# Nanobody variants against a Microcystis DUF4258 protein

The target was a DUF4258 domain-containing protein from Microcystis, possibly a single domain of it. Its binding site comprised the N-terminal strand, a helical surface, and nearby loops and strands.

Target sequence: MNYQLSLHAQEQIEQREIPLAMVESVLVSPQQLIPQSDGTKVYQSQLDWGMEKIYLLRLVVRDEIEPWLVVTVYKTSKISKYWRTP

Starting nanobody (VHH): QVQLVESGGGMVQPGGSLRLSCAASGFTFSNYWDSWVRRAPGKGPEWVSTINDKGTKTYYADSVKGRFTISRDNAKNTLYLQMNSLKPEDTALYYCARYTVNKRTGGVEVHWGQGTQVTVSS

Here is the predicted structure of the unmutated complex.
Amino acid sequence: MNYQLSLHAQEQIEQREIPLAMVESVLVSPQQLIPQSDGTKVYQSQLDWGMEKIYLLRLVVRDEIEPWLVVTVYKTSKISKYWRTP
Amino acid sequence: QVQLVESGGGMVQPGGSLRLSCAASGFTFSNYWDSWVRRAPGKGPEWVSTINDKGTKTYYADSVKGRFTISRDNAKNTLYLQMNSLKPEDTALYYCARYTVNKRTGGVEVHWGQGTQVTVSS
């Protein structure tokens, strides 16, 4: 898979200590994929971050260009706020 | 170019232990992550564990936590995975991978090893 991280996404990954392997796992196989009105899409998955803590990792992605651009990365414990239910 | 070569796989009985090694060669700038990823027969890749370039941060998938330990020896440019209390469910091809980011472009590069087979059977 060929993708780039925006400067903001890089800063969030460093600041929040988000492993790149987790970011890639969400890009390759998101649990949910949510189109946005501005043409980006949210790739998101619930992931175990240790100590029985589950966080939602949300990636805002421009996937209509090559390489794909990860515009921002957002890790949150507020899963019900963002998680789509059937 | 970075090249990664895994070794240390084999067959063990449940409850046994194995230590995997991943020898890295070539040049990598700072700010990289090394990971173990496994692929069981008929399944997609499953992330196992990650360590940062300095060896100060480690992360584990819930399925291996408490049984596996990731480590590195930067003098030898080698990544390790100590696997204890092995279960049949751990049977897989284990790959090491190095993730780097080009800070100028934001591009992410992933360098994979060839994999080493771990088989846990009674």

All structures and binding outcomes were computed, not measured. Residues were numbered sequentially along each chain, without an antibody scheme. Each step mutated the reference, the best design so far, and was compared with it.

## Step 1: Tyr99Val/Lys103Ser

Computed binding went down with Tyr99Val/Lys103Ser, both in CDR3. Tyr99 had rested against target Leu20, Ala21 and Glu24, while Lys103 only grazed target Gln10 and Glu14. The variant could not be placed reliably, and the effects of the two mutations could not be separated.

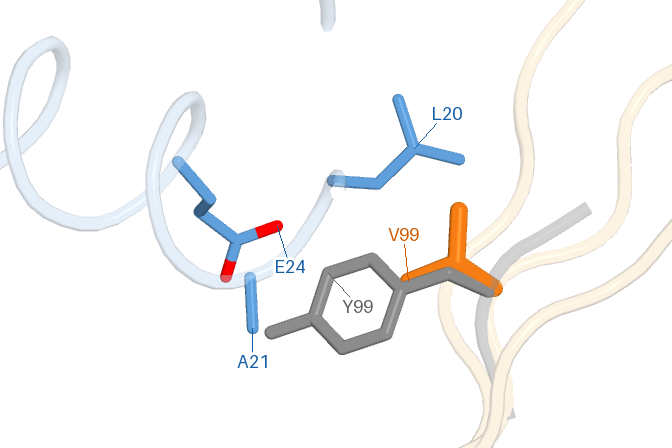
Tyr99Val overlaid on the reference pose, with the old side chain gray, the new one orange, and target Leu20, Ala21 and Glu24 blue. Each close-up shows one of several predicted models, with close polar atoms joined by dashes; a bond that most other predictions lack is treated as absent in the text.

## Step 2: Val108Glu

Val108Glu in CDR3 was predicted to destabilize the complex. The valine had sat against Tyr3 and Leu5 of the target's N-terminal strand. No dependable pose emerged for glutamate, whose charge probably suited this hydrophobic patch poorly.

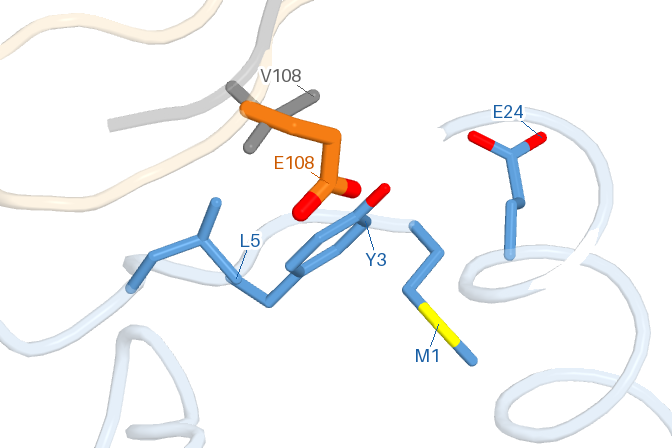
Val108Glu overlaid on the reference pose near target Met1, Tyr3, Leu5 and Glu24.

## Step 3: Gly107Leu

Gly107Leu in CDR3 was expected to enhance affinity and entered the reference. Like glycine, leucine only brushed target Tyr3 and Gln4. Elsewhere, binder Thr105 gained a backbone hydrogen bond to target Gln4, and binder Lys57 lost its packing against target Glu17. Replacing a flexible glycine may have steadied the loop beside the strand.

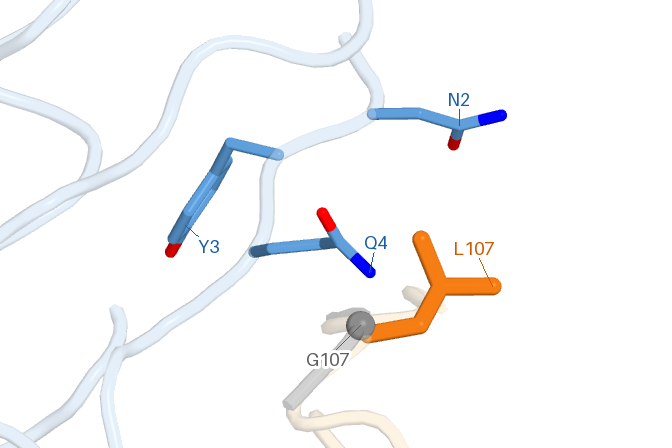
Gly107Leu beside target Asn2, Tyr3 and Gln4.

## Step 4: Tyr99Phe

Tyr99Phe was predicted to be tolerated, leaving the reference unchanged. Phenylalanine preserved the packing against target Leu20, Ala21 and Glu24 but gave up tyrosine's hydrogen bond to Glu24. This suggested that the ring mattered more than its hydroxyl.

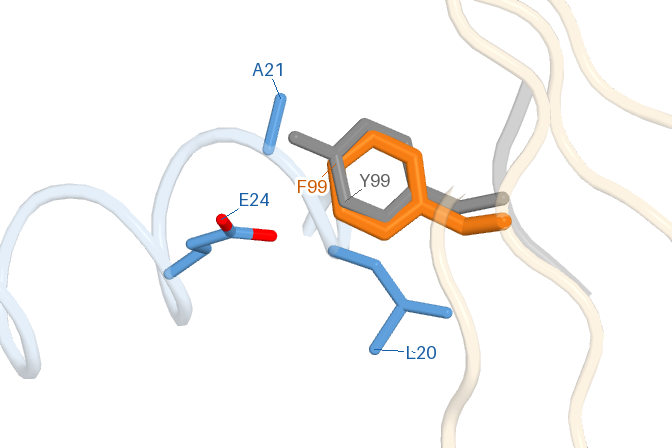
Tyr99Phe with target Leu20, Ala21 and Glu24.

## Step 5: Tyr99Arg/Gly106Tyr

With Tyr99Arg/Gly106Tyr, computed binding went down sharply. Tyr99 had covered the target helix, and Gly106 in CDR3 had formed a backbone-to-backbone hydrogen bond with target Leu5. The new pose was uncertain, so ring loss and crowding at the strand both remained possible causes.

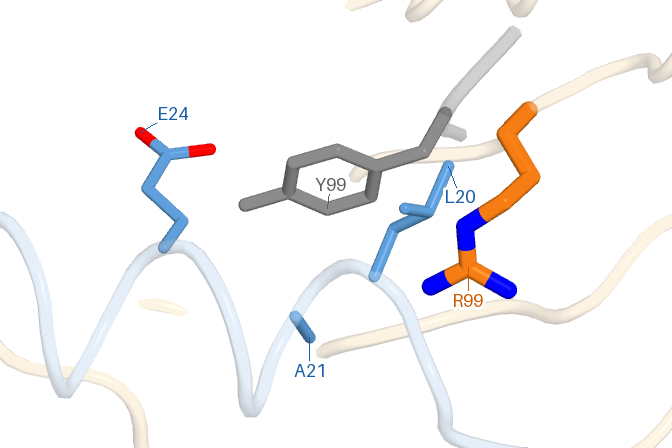
Tyr99Arg overlaid on the reference pose beside target Leu20, Ala21 and Glu24.

## Step 6: Tyr99Thr

Tyr99Thr made the nanobody less likely to bind, by the model. Tyrosine's packing and hydrogen bond dwindled to a faint contact with target Glu24. Binder Trp33 also lost its packing against target Glu17 and Pro19, as did binder Thr50 against Pro19. Threonine seemed too short to cover the helix, with consequences for neighboring contacts.

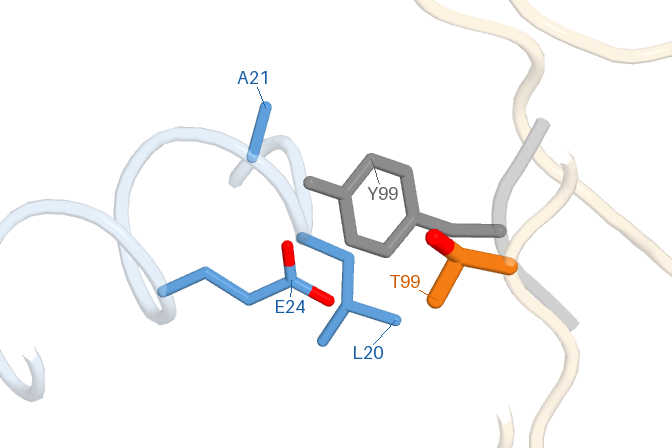
Tyr99Thr near target Leu20, Ala21 and Glu24.

## Step 7: Tyr99Gln/Leu107Phe

Tyr99Gln/Leu107Phe was expected to reduce affinity. It removed the ring lying on target Leu20, Ala21 and Glu24 and enlarged a residue that had only skimmed target Tyr3 and Gln4. Ring loss was a plausible cause, but the paired change and an unreliable pose left this open.

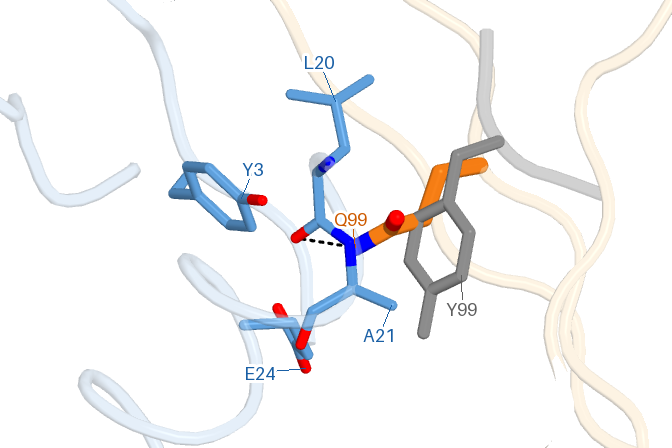
Tyr99Gln with target Tyr3, Leu20, Ala21 and Glu24.

## Step 8: Tyr99Arg/Lys103Leu

Tyr99Arg/Lys103Leu was predicted to be damaging. Tyr99 had both packed against the helix and hydrogen-bonded to it, whereas Lys103 had scarcely reached target Gln10. Arginine could in principle pair with target Glu24, but no trustworthy pose supported such a salt bridge.

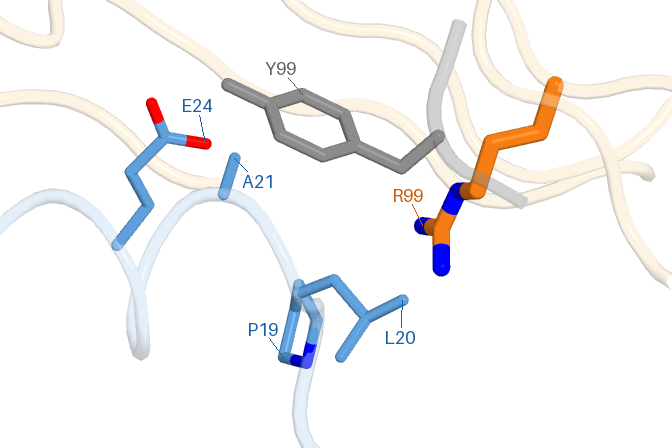
Tyr99Arg overlaid on the reference pose near target Pro19, Leu20, Ala21 and Glu24.

## Step 9: Val108Met

Val108Met was predicted to destabilize the complex severely. Valine had joined target Tyr3 through a backbone hydrogen bond while nestling against Tyr3 and Leu5. The methionine variant had no well-defined placement. Hydrophobicity alone appeared insufficient, perhaps because a β-branched side chain better supports strand geometry.

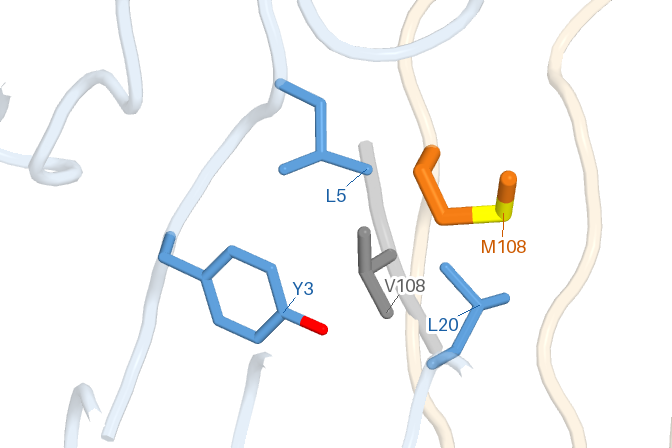
Val108Met beside target Tyr3, Leu5 and Leu20.

## Step 10: Tyr59Ala/Val108Ile

By the model, Tyr59Ala/Val108Ile was far less likely to bind. Tyr59 in CDR2 had lain across target Pro19, Met22 and Trp49, a nonpolar surface that alanine could hardly cover. Isoleucine added just one carbon to the residue facing target Tyr3 and Leu5. Ring loss seemed the likelier cause, although neither mutation was tested alone and the pose was unresolved.

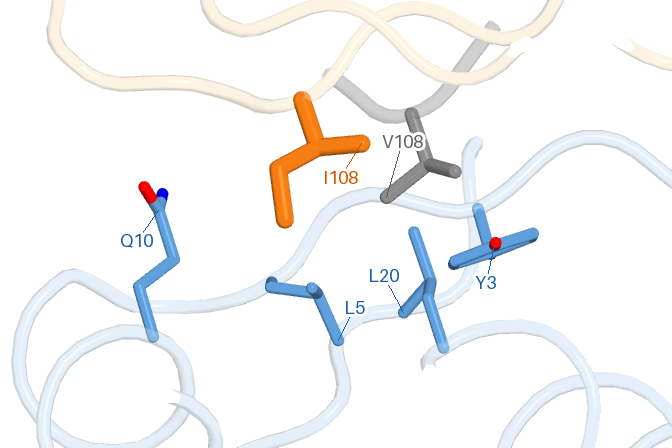
Val108Ile with target Tyr3, Leu5, Gln10 and Leu20.

## Step 11: Val101Gln

Computed binding went down with Val101Gln in CDR3. Valine had contacted target Leu5, Gln10 and Leu20; glutamine kept Leu5 and hydrogen-bonded to Gln10 but lost Leu20. Binder Lys103 also gained a salt bridge to target Glu14. The new polar contacts apparently did not repay the lost hydrophobic packing.

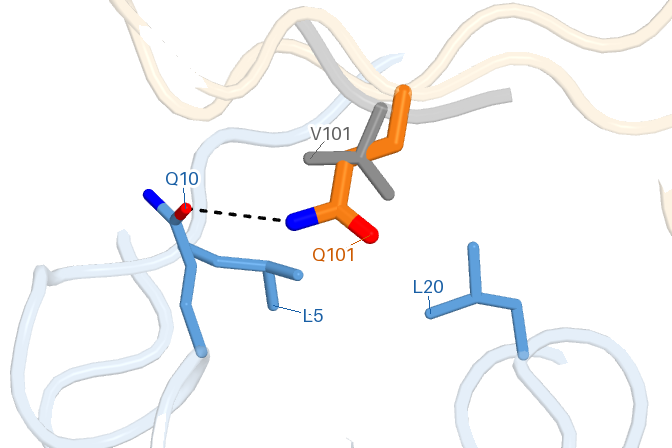
Val101Gln among target Leu5, Gln10 and Leu20.

## Step 12: Trp33Asp/Asp53Lys

Trp33Asp/Asp53Lys was expected to enhance affinity greatly, and the variant became the reference. Trp33 in CDR1 had leaned on target Glu17 and Pro19, whereas aspartate only grazed Pro19. Position 53 in CDR2 made no persistent target contact before or after. The contacts did not explain the gain, and neither mutation could be credited alone.

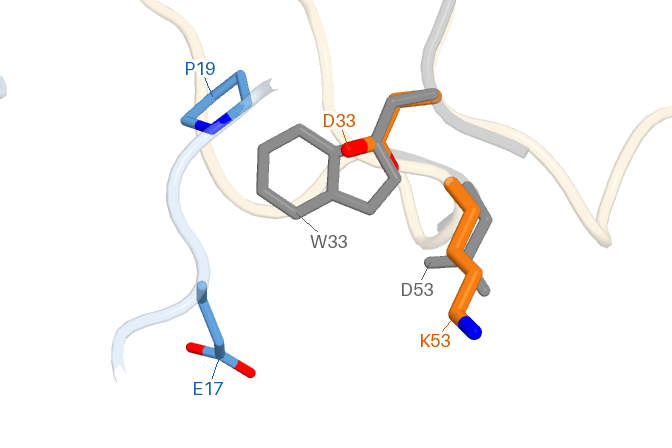
Trp33Asp/Asp53Lys with target Glu17 and Pro19.

## Step 13: Asp33Ser/Tyr99Asn

Asp33Ser/Tyr99Asn was predicted to be highly damaging. Serine lost the faint contact with target Pro19. Asparagine retained the contact with target Leu20 and the hydrogen bond to Glu24, but no longer packed against Ala21 or Glu24. Binder Val101 and Leu107 also lost their packing against target Leu5 and Gln4, respectively. The hydrogen bond seemed a poor substitute for the ring, though serine may have contributed.

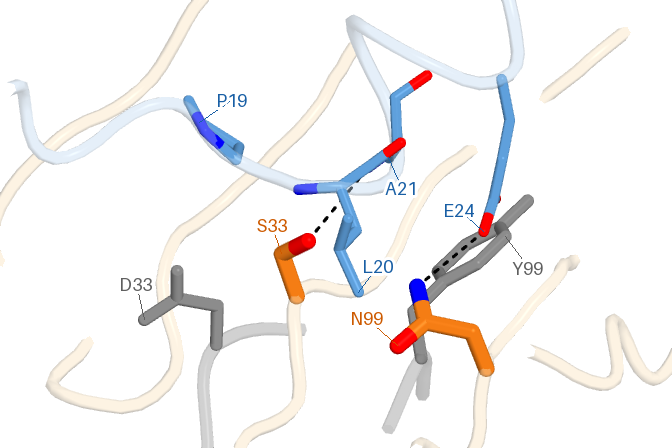
Asp33Ser/Tyr99Asn with target Pro19, Leu20, Ala21 and Glu24.

## Step 14: Thr100Met/Leu107Tyr

Computed binding stayed about level with Thr100Met/Leu107Tyr, and the reference was retained. Position 100 in CDR3 still only brushed target Leu20, while Tyr107 kept leucine's contact with target Gln4 and added Pro67. That gain may have been offset elsewhere: binder Val101 lost its packing against target Leu5, and binder Val108 its backbone hydrogen bond to target Tyr3.

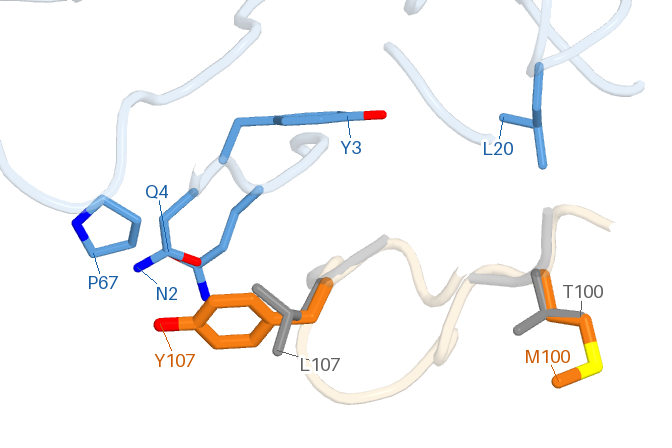
Thr100Met/Leu107Tyr with target Asn2, Tyr3, Gln4, Leu20 and Pro67.

## Step 15: Thr100Gln/Val108Ile

Thr100Gln/Val108Ile was predicted to stabilize the complex, and both mutations were carried forward. Glutamine, like threonine, hardly reached target Leu20. Isoleucine preserved the backbone hydrogen bond to target Tyr3 and the packing against Tyr3 and Leu5. It may have filled the patch better while remaining β-branched, but the unchanged contacts singled out neither mutation.

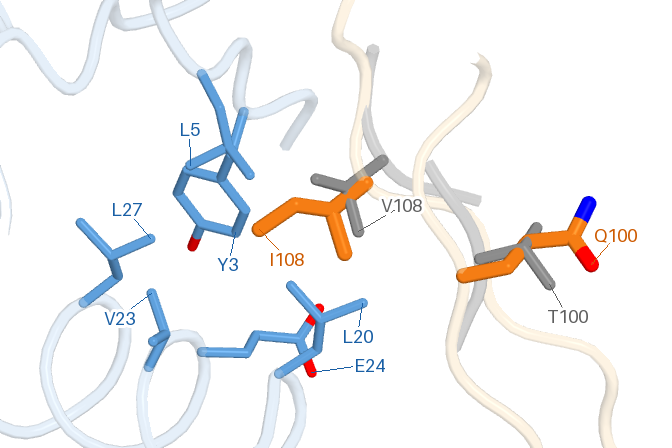
Thr100Gln/Val108Ile with target Tyr3, Leu5, Leu20, Val23, Glu24 and Leu27.

## Step 16: Gly106Ala

Gly106Ala left expected affinity about the same and was not adopted. The backbone hydrogen bond with target Leu5 survived, although binder Val101 lost its packing against target Gln10. There appeared to be room for a methyl group, but no benefit from it.

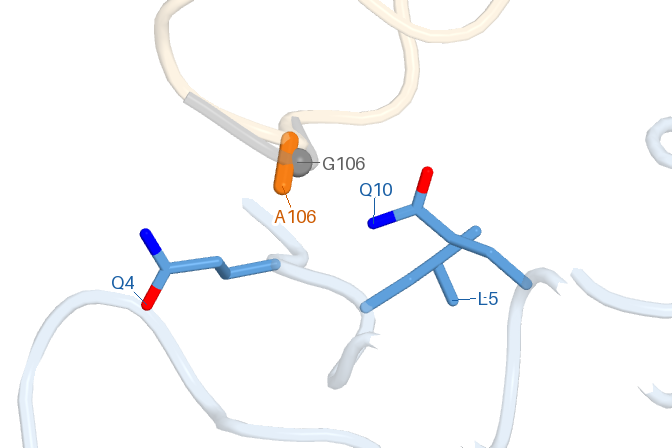
Gly106Ala beside target Gln4, Leu5 and Gln10.

## Step 17: Lys57Asn/Ile108Gln

Lys57Asn/Ile108Gln was expected to reduce affinity substantially. In CDR2, asparagine lost lysine's salt bridge to target Glu17 and found no lasting replacement. Gln108 kept the backbone bond and packing with target Tyr3, and added another hydrogen bond to it, but lost Leu5. Either the missing charge pair or the reduced hydrophobic contact could have been responsible.

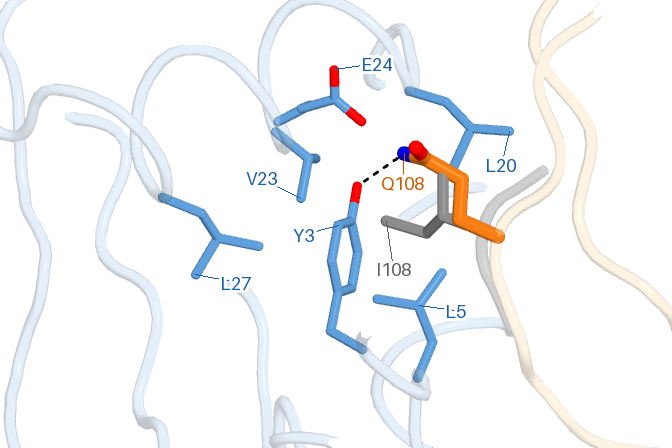
Ile108Gln with target Tyr3, Leu5, Leu20, Val23, Glu24 and Leu27.

## Final design: Trp33Asp/Asp53Lys/Thr100Gln/Gly107Leu/Val108Ile

The best design came from step 15. Its computed binding was far above that of the start, and its interface was predicted with confidence.

Final sequence: QVQLVESGGGMVQPGGSLRLSCAASGFTFSNYDDSWVRRAPGKGPEWVSTINKKGTKTYYADSVKGRFTISRDNAKNTLYLQMNSLKPEDTALYYCARYQVNKRTGLIEVHWGQGTQVTVSS

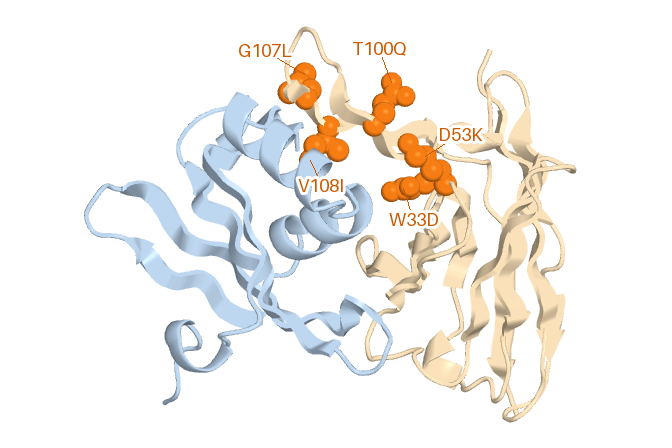
The whole final complex, with the target pale blue, the binder pale orange, and side chains differing from the start as orange spheres.

## What the target wanted from a binder

Along the target's N-terminal strand, the predictions favored backbone hydrogen bonds from binder Thr105, Gly106 and Ile108 to Gln4, Leu5 and Tyr3, respectively. The preferred binder residues were glycine or alanine at 106, leucine over glycine at 107, and a β-branched hydrophobic residue at 108. On the helical surface, the predictions favored an aromatic ring at binder position 99 over target Leu20, Ala21 and Glu24, with nonpolar binder Val101 spanning target Leu5 and Leu20.

Outside CDR3, binder Trp47, Thr50 and Tyr59 covered the patch around target Pro19 and Met22, while binder Lys57 and Lys65 paired with target Glu17 and Asp48. None of these was varied alone. Binder Asp33 and Lys53 were favored as a pair, for unclear reasons.

The predictions argued against nonaromatic residues at binder position 99, glutamine at 101, and methionine or polar residues at 108. Removing Tyr59 or Lys57, or placing a bulky residue at 106, also looked risky, though only from double mutants.